A minibinder and its mutants against the ferric uptake regulation protein

The starting design was a helical minibinder of 90 residues, modelled with its third and fourth helices lying against the bacterial ferric uptake regulation protein.

Target sequence: MHNCHTHNACIETALEAAVVICDDGGLRFTKLRRAVLELVWTSHGPIKAYDILDQLDSSIASVTPPTVYRALDFLLENGLVHKLSSLNAYVGCSHPHRHHECYFLICTGCGEAMECCNSGLVDAVALTGRQNNFKPKSITLEITGECGDCQGRH

Starting design: GLEEKFEEFLNMDLEDAIRFLAELFERYGEKGLLEKTEEYIEDAEREKEELAKEPTKENRDEIEEIDENIRDSAKWYFMELMKKQRKRRQ

The predicted pose of the binder on its target:
């Protein structure tokens, strides 16, 4: 899986994708929403809402916690970021059009989160819902472990 | 008490809500909250003034979002006042 978190070309691609998605949906991609998404993508790993707030306060005009959470909720709702529940942190979505087919491998050694998108695995989870007459509203899959780099430090 | 005033505040239009909040901060001697709220509002109003110079659909949408953010932030500042007053009671 290619990790584009800190690469400038990947950041620009993600921001351009966000503009297209918002235009197509008639959605407002405001300056604050753009700034929050950019910070999520420039972070070395998953970023917490308070870290976003701190960085916005230091680089642009005053913000408050609710304005950051409103922006994050907007980005989540439109498939532009993921929330990693196990870390209470956010990461950019590399595949907005496949947002619900993606899950995460989270390294306990370095804290990096790798996005994986596999319709076969998501289909298997959805089958469980059908077999139990259950209509899922959201599916979250997070797998914790050790990435190849951290394994090599043995 | 402040709980009843919060209900009144939630039903005010934005301009009245901001004025009401500032009066509460003065009444309760919360100079720090007043200064932070005024700074936030001033920055937000400055941005809205710049956007209004070119009244495109995009800029009108941005102004509406700024107003929504002001309302949510004012609510948050009111809640900060309520938190501070609870800590000061016996």
């Amino acid at each position: 899986m290619h990790n584009c978190h800190t690469h400038n070309a990947c950041i620009e691609t993600a921001l351009e994708a966000a503009v297209v998605i918002c235009d197509d949906g008639g959605l407002r991609f405001t300056k604050l929403r753009r700034a929050v998404l950019e910070l999520v993508w420039t972070s070395h790993g998953p970023i917490k809402a308070y870290d976003i707030l701190d960085q916005l306060d230091s680089s642009i005009a005053s913000v408050t916690p609710p304005t950051v959470y409103r922006a994050l909720d907007f980005l989540l709702e439109n498939g532009l970021v993921h929330k990693l529940s196990s870390l209470n942190a956010y990461v950019g979505c590399s595949h907005p059009h496949r947002h619900h087919e993606c899950y995460f491998l989270i390294c306990t050694g370095c804290g990096e989160a790798m996005e994986c998108c596999n319709s076969g695995l998501v289909d298997a989870v959805a089958l469980t819902g059908r077999q139990n007459n259950f209509k899922p509203k959201s599916i979250t899959l997070e797998i914790t472990g050790e990435c190849g780099d951290c394994q090599g430090r043995h | 008490g402040l709980e009843e005033k919060f209900e009144e505040f939630l039903n005010m239009d934005l301009e009245d809500a901001i004025r009401f909040l500032a009066e509460l901060f003065e009444r309760y001697g919360e100079k720090g909250l007043l200064e932070k709220t005024e700074e936030y509002i001033e920055d937000a109003e400055r941005e809205k003034e710049e956007l209004a110079k070119e009244p495109t659909k995009e800029n009108r949408d941005e102004i509406e979002e700024i107003d929504e953010n002001i309302r949510d932030s004012a609510k948050w500042y009111f809640m900060e006042l309520m938190k501070k007053q609870r800590k000061r009671r016996q």

Every structure and outcome described here was computed, and none has been confirmed by experiment.

The binder's fourth helix presented an acidic face to a basic patch of the target. Binder D61, E64, E65, E68 and D72 gathered around target R28, R33 and R70, while binder E62 met target T30 and K31, and binder N69 met target T67 and R70. Farther along, binder S73, W76 and Y77 covered target T64, P65 and P66. From the third helix, Y40 and D43 reached the target loop around A61 to T64.

The first mutant changed the binder's D to N at position 43 and scored about level with the start. D43 had rested against target A61, whereas N43 only grazed A61 and S62. The negative charge apparently contributed little in this setting, and the start remained the running best.

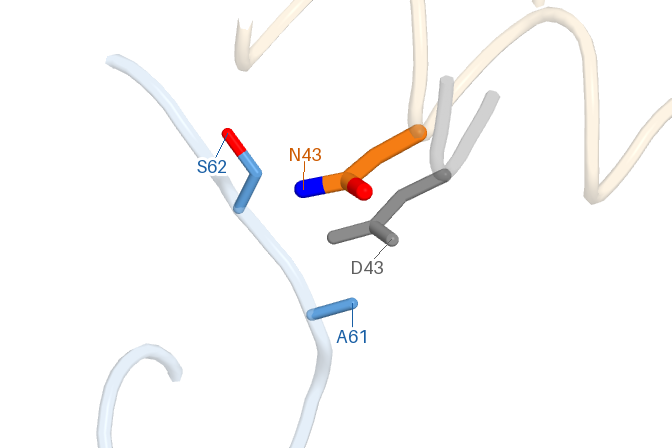
D to N at position 43 is shown near target A61 and S62, with the old side chain gray, the new one orange and target residues blue. These views use one predicted model apiece and draw its polar contacts as dashes; the text follows the consensus of the predictions, so the two can differ.

Changing D to E at position 61, in the fourth helix, was predicted to weaken binding. D61 had lain against target R28 and formed a backbone hydrogen bond with it. Glutamate keeps the charge but adds a methylene group, so its length may have been the difficulty. The mutant could not be placed reliably on the target and was set aside.

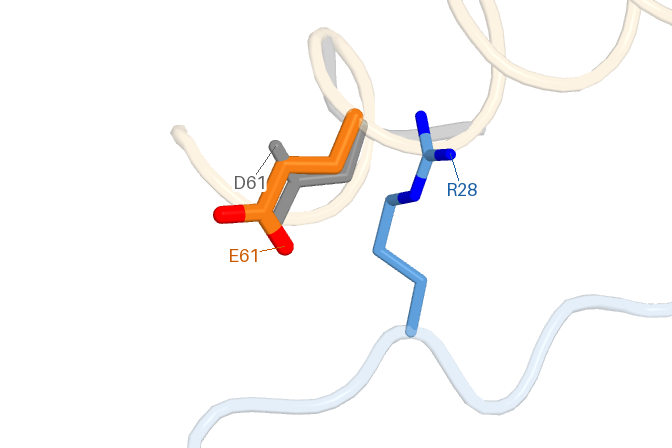
D to E at position 61 is overlaid on the earlier design's pose beside target R28.

A mutant combining Y to L at position 40, D to Q at position 61 and N to H at position 69 scored far below the running best. Y40 had covered target S62 and T64, D61 had met target R28, and N69 had touched target T67 while hydrogen bonding to R70. No dependable pose emerged. The lost aromatic ring, the lost charge or the bulkier histidine could each have contributed, and none was kept.

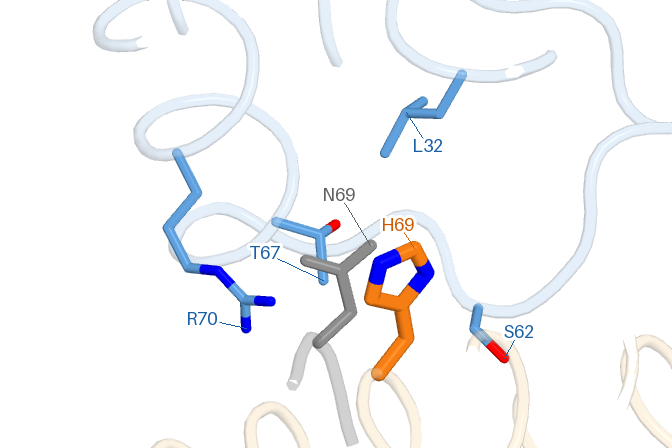
N to H at position 69 is shown among target L32, S62, T67 and R70.

Together, D to W at position 61, S to N at position 73 and W to V at position 76 were computed to be strongly unfavorable and were dropped. In the running best, S73 hydrogen bonded to target T64, and W76 lay over target P65 and P66. Proline rings pack well against an aromatic face, which valine lacks, and tryptophan at 61 offered bulk instead of charge to target R28. With the mutant's placement uncertain, these remained possible explanations.

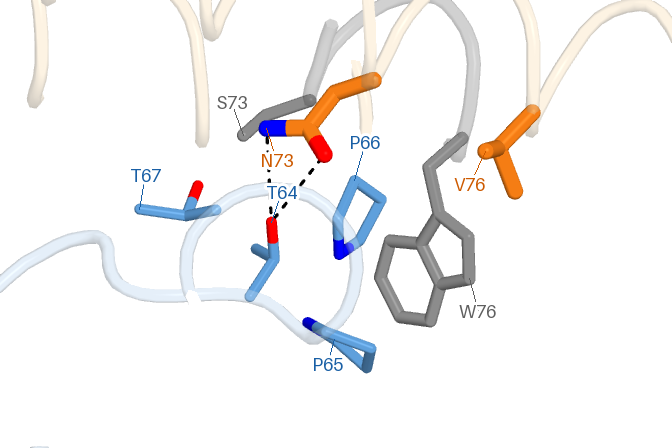
S to N at position 73 and W to V at position 76 appear with target T64, P65, P66 and T67.

The next mutant carried E to A at position 62, E to Q at position 64 and Y to N at position 77, and it underperformed badly in silico. E62 had hydrogen bonded to the backbone of target K31, E64 had formed a salt bridge with target R28, and Y77 had leaned on target T64. The mutations may have loosened both ends of the fourth helix's contact strip, but there was no trustworthy pose to examine. The running best stood.

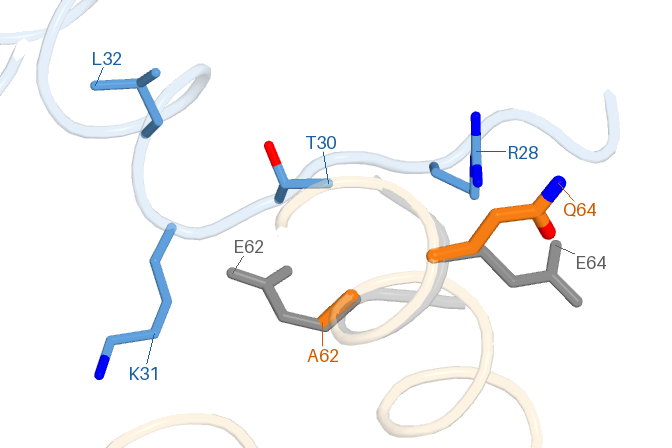
E to A at position 62 and E to Q at position 64 are overlaid on the earlier pose with target R28, T30, K31 and L32.

On its own, N to D at position 69 scored below the running best and was not kept. N69 had hydrogen bonded to target R70, so an aspartate might have been expected to form a salt bridge there. Instead the prediction settled on no clear pose, and the contacts did not explain the loss.

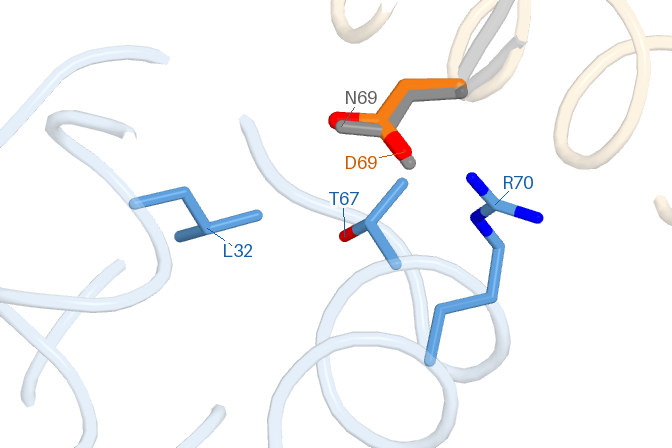
N to D at position 69 is overlaid on the earlier pose near target L32, T67 and R70.

Mutating E to D at position 64, E to Q at position 65 and E to D at position 68 was predicted to weaken binding greatly. All of these glutamates had formed salt bridges with target R28, with E65 also reaching R33 and R70, and E68 also reaching R70. Shortening the outer side chains while neutralizing the middle one plausibly disrupted this network, although the mutant's position was unresolved. The mutations were discarded.

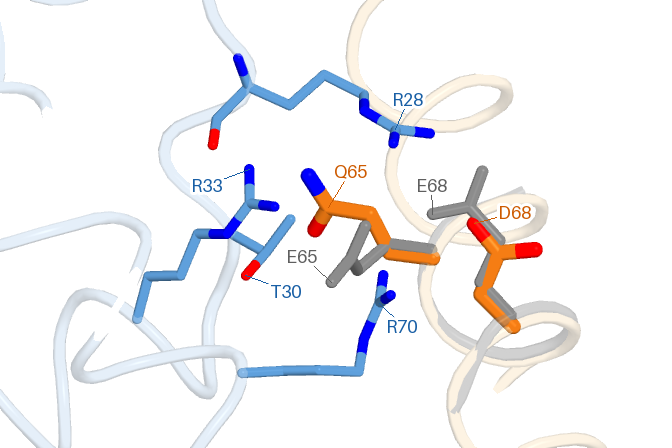
E to Q at position 65 and E to D at position 68 are overlaid on the earlier pose with target R28, T30, R33 and R70.

With D to I at position 43, E to R at position 47 and D to N at position 61, the design scored far below the running best. D43 had touched target A61, E47 in the third helix had just brushed target K31, and D61 had met target R28. Each mutation made the binder less negative opposite a basic surface, a possible cause that could not be checked without a reliable pose. None went forward.

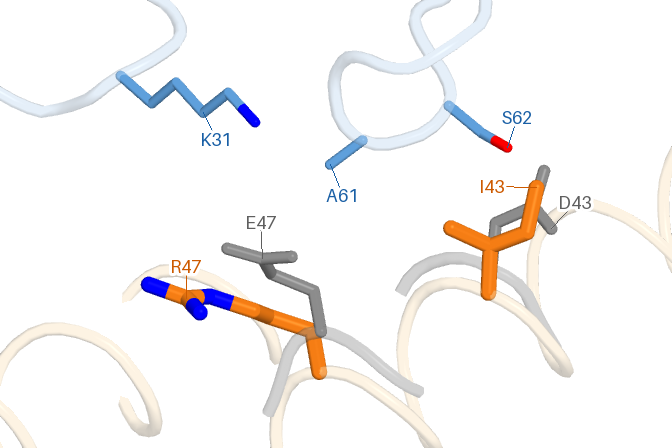
D to I at position 43 and E to R at position 47 are shown with target K31, A61 and S62.

The mutation of E to Q at position 58, in the fourth helix, was computed to be favorable. Neither side chain made a consistent contact with the target, and elsewhere binder D43 lost its packing against target A61, so the contacts did not account for the gain. This mutant became the running best.

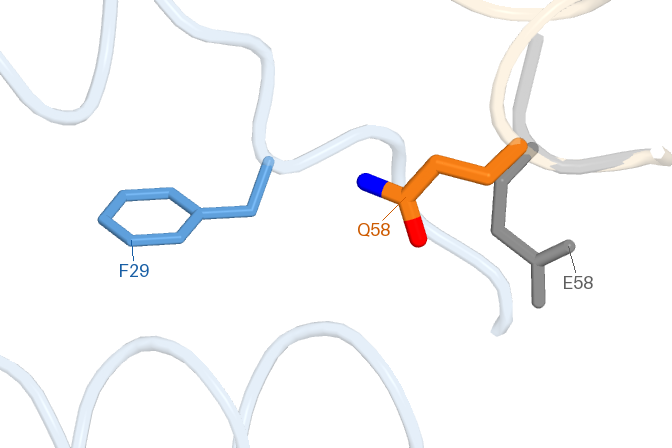
E to Q at position 58 is shown with target F29.

On that background, E to F at position 47, L to Y at position 51 and N to D at position 69 outperformed the running best in silico. E47, which by then formed a salt bridge with target K31, gave way to a ring lying across target S59, I60 and A61. Also in the third helix, L51 had lacked a steady partner, whereas Y51 rested against target K31. D69 kept the contact with target T67 and turned the hydrogen bond to R70 into a salt bridge. Binder D43 also gained a hydrogen bond to the backbone of target S62.

All three mutations were carried forward, and none could be credited separately. Because D69 alone had been unfavorable in the starting design, either its effect depended on the surrounding sequence or the other mutations outweighed its cost.

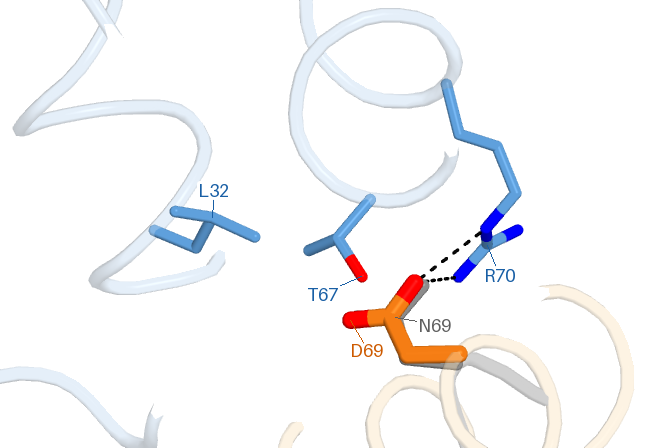
N to D at position 69 is shown with target L32, T67 and R70.

Changing Y to Q at position 51 left predicted binding essentially unchanged. The tyrosine's packing against target K31 was exchanged for a hydrogen bond to the same residue, suggesting that either contact served. Nearby, binder D43 let go of target S62, while binder Y40 and F47 gained contacts with that loop. The running best retained Y51.

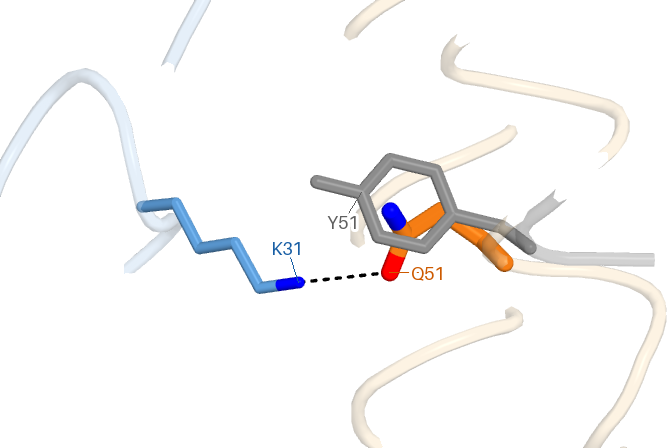
Y to Q at position 51 is shown beside target K31.

A mutant with S to I at position 73 underperformed by a wide margin in silico. The small serine had sat against target T64 and hydrogen bonded to it. Isoleucine removes the hydroxyl and adds branched bulk, which may have crowded a close approach between the chains. No convincing pose was found, and S73 stayed.

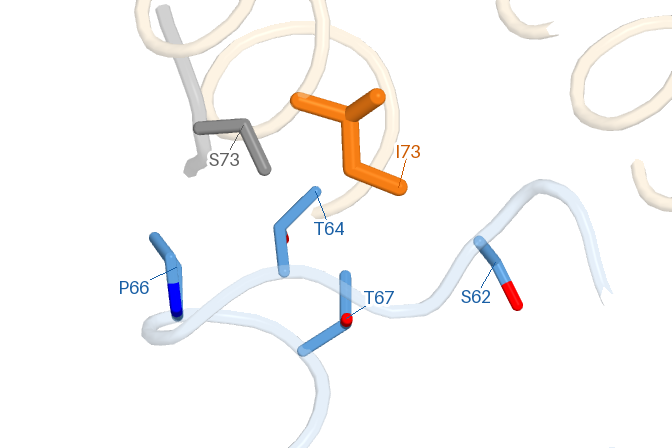
S to I at position 73 is shown among target S62, T64, P66 and T67.

Made in the current running best, D to N at position 43 was predicted to strengthen binding and was kept. D43 had hydrogen bonded to target S62, including its backbone, whereas N43 hardly reached it. Meanwhile binder Y40 gained a backbone hydrogen bond with S62 and packing against target V63, and binder F47 extended onto S62. Releasing the loop may have let it settle against the aromatic rings. That would fit the same mutation's neutral result before F47 was present, although similar shifts in the Q51 mutant had brought no net gain.

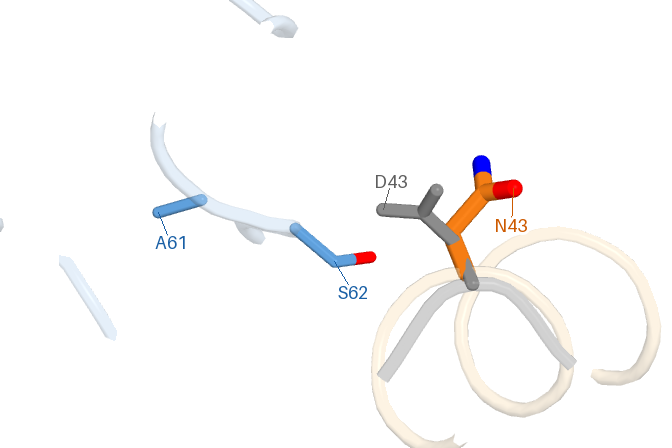
D to N at position 43 is shown beside target A61 and S62.

Shortening E to D at position 65 scored on a par with the running best. D65 kept the contact with target T30 and the salt bridges to R33 and R70, but no longer reached R28. Other binder acids around R28 may have made that link dispensable. E65 was retained.

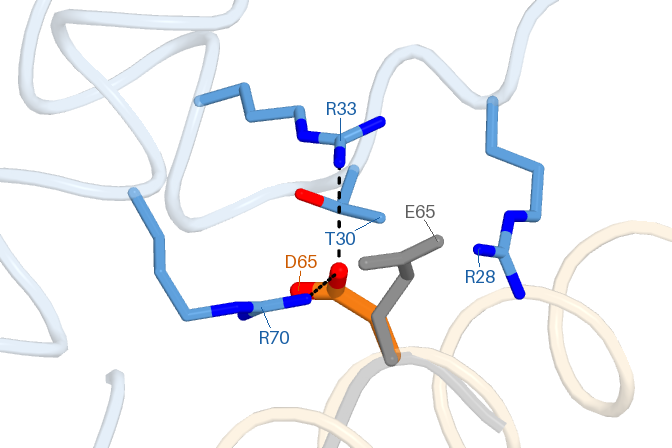
E to D at position 65 is shown with target R28, T30, R33 and R70.

The mutation of E to L at position 62 was computed to be highly unfavorable and was dropped. E62 had fitted against target T30 and K31 while hydrogen bonding to the K31 backbone. Backbone NH groups at the start of a helix often need an acceptor, which a carboxylate supplies and leucine cannot. Losing that bond was a likely cause, consistent with the earlier mutant containing A62, though neither could be positioned with confidence.

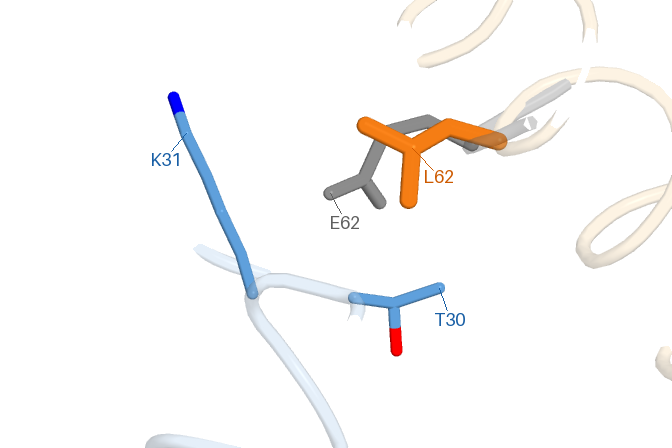
E to L at position 62 is overlaid on the earlier pose beside target T30 and K31.

A change of Y to D at position 77 scored far below the running best. Y77 had packed against target T64, but D77 made no lasting contact, probably being too short and polar to replace the ring. New packing of binder Y40 on target T67 and binder E65 on target R33 did not compensate, and Y77 stayed.

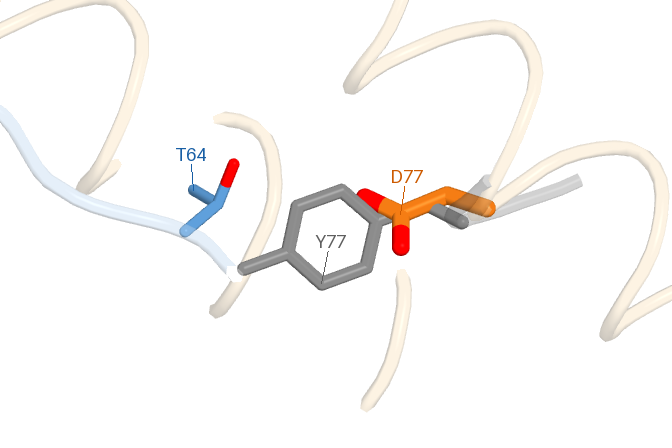
Y to D at position 77 is shown with target T64.

The overall best design carried N43, F47, Y51, Q58 and D69, and it scored far above the start, with a confidently predicted interface.

Final design: GLEEKFEEFLNMDLEDAIRFLAELFERYGEKGLLEKTEEYIENAERFKEEYAKEPTKQNRDEIEEIDEDIRDSAKWYFMELMKKQRKRRQ

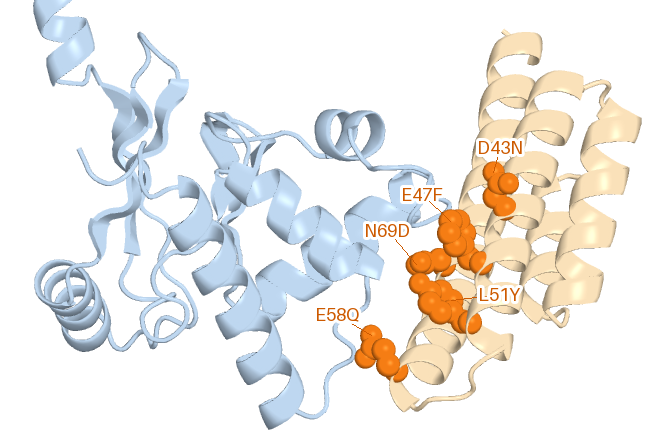
The whole final complex is shown with the target pale blue, the binder pale orange and the side chains that differ from the start as orange spheres.

Taken together, the predictions favored an acidic helix facing target R28, R33 and R70, built from binder D61, E64, E65, E68, D69 and D72, with E62 accepting a hydrogen bond from the target K31 backbone. Geometry seemed to matter alongside charge: aspartate was preferred to glutamate at 61, either served at 65, and aspartate at 69 entered only with other mutations. Along target S59 to P66, the favored design offered a small hydrogen-bonding serine at 73 and aromatic rings at 40, 47, 76 and 77, although of these rings only Y77 was tested alone. With those rings present, neutral asparagine suited 43, and either tyrosine or glutamine suited 51. The predictions argued against leucine at 62, branched bulk at 73, a short acid at 77, and trimming or neutralizing several interface acids at once.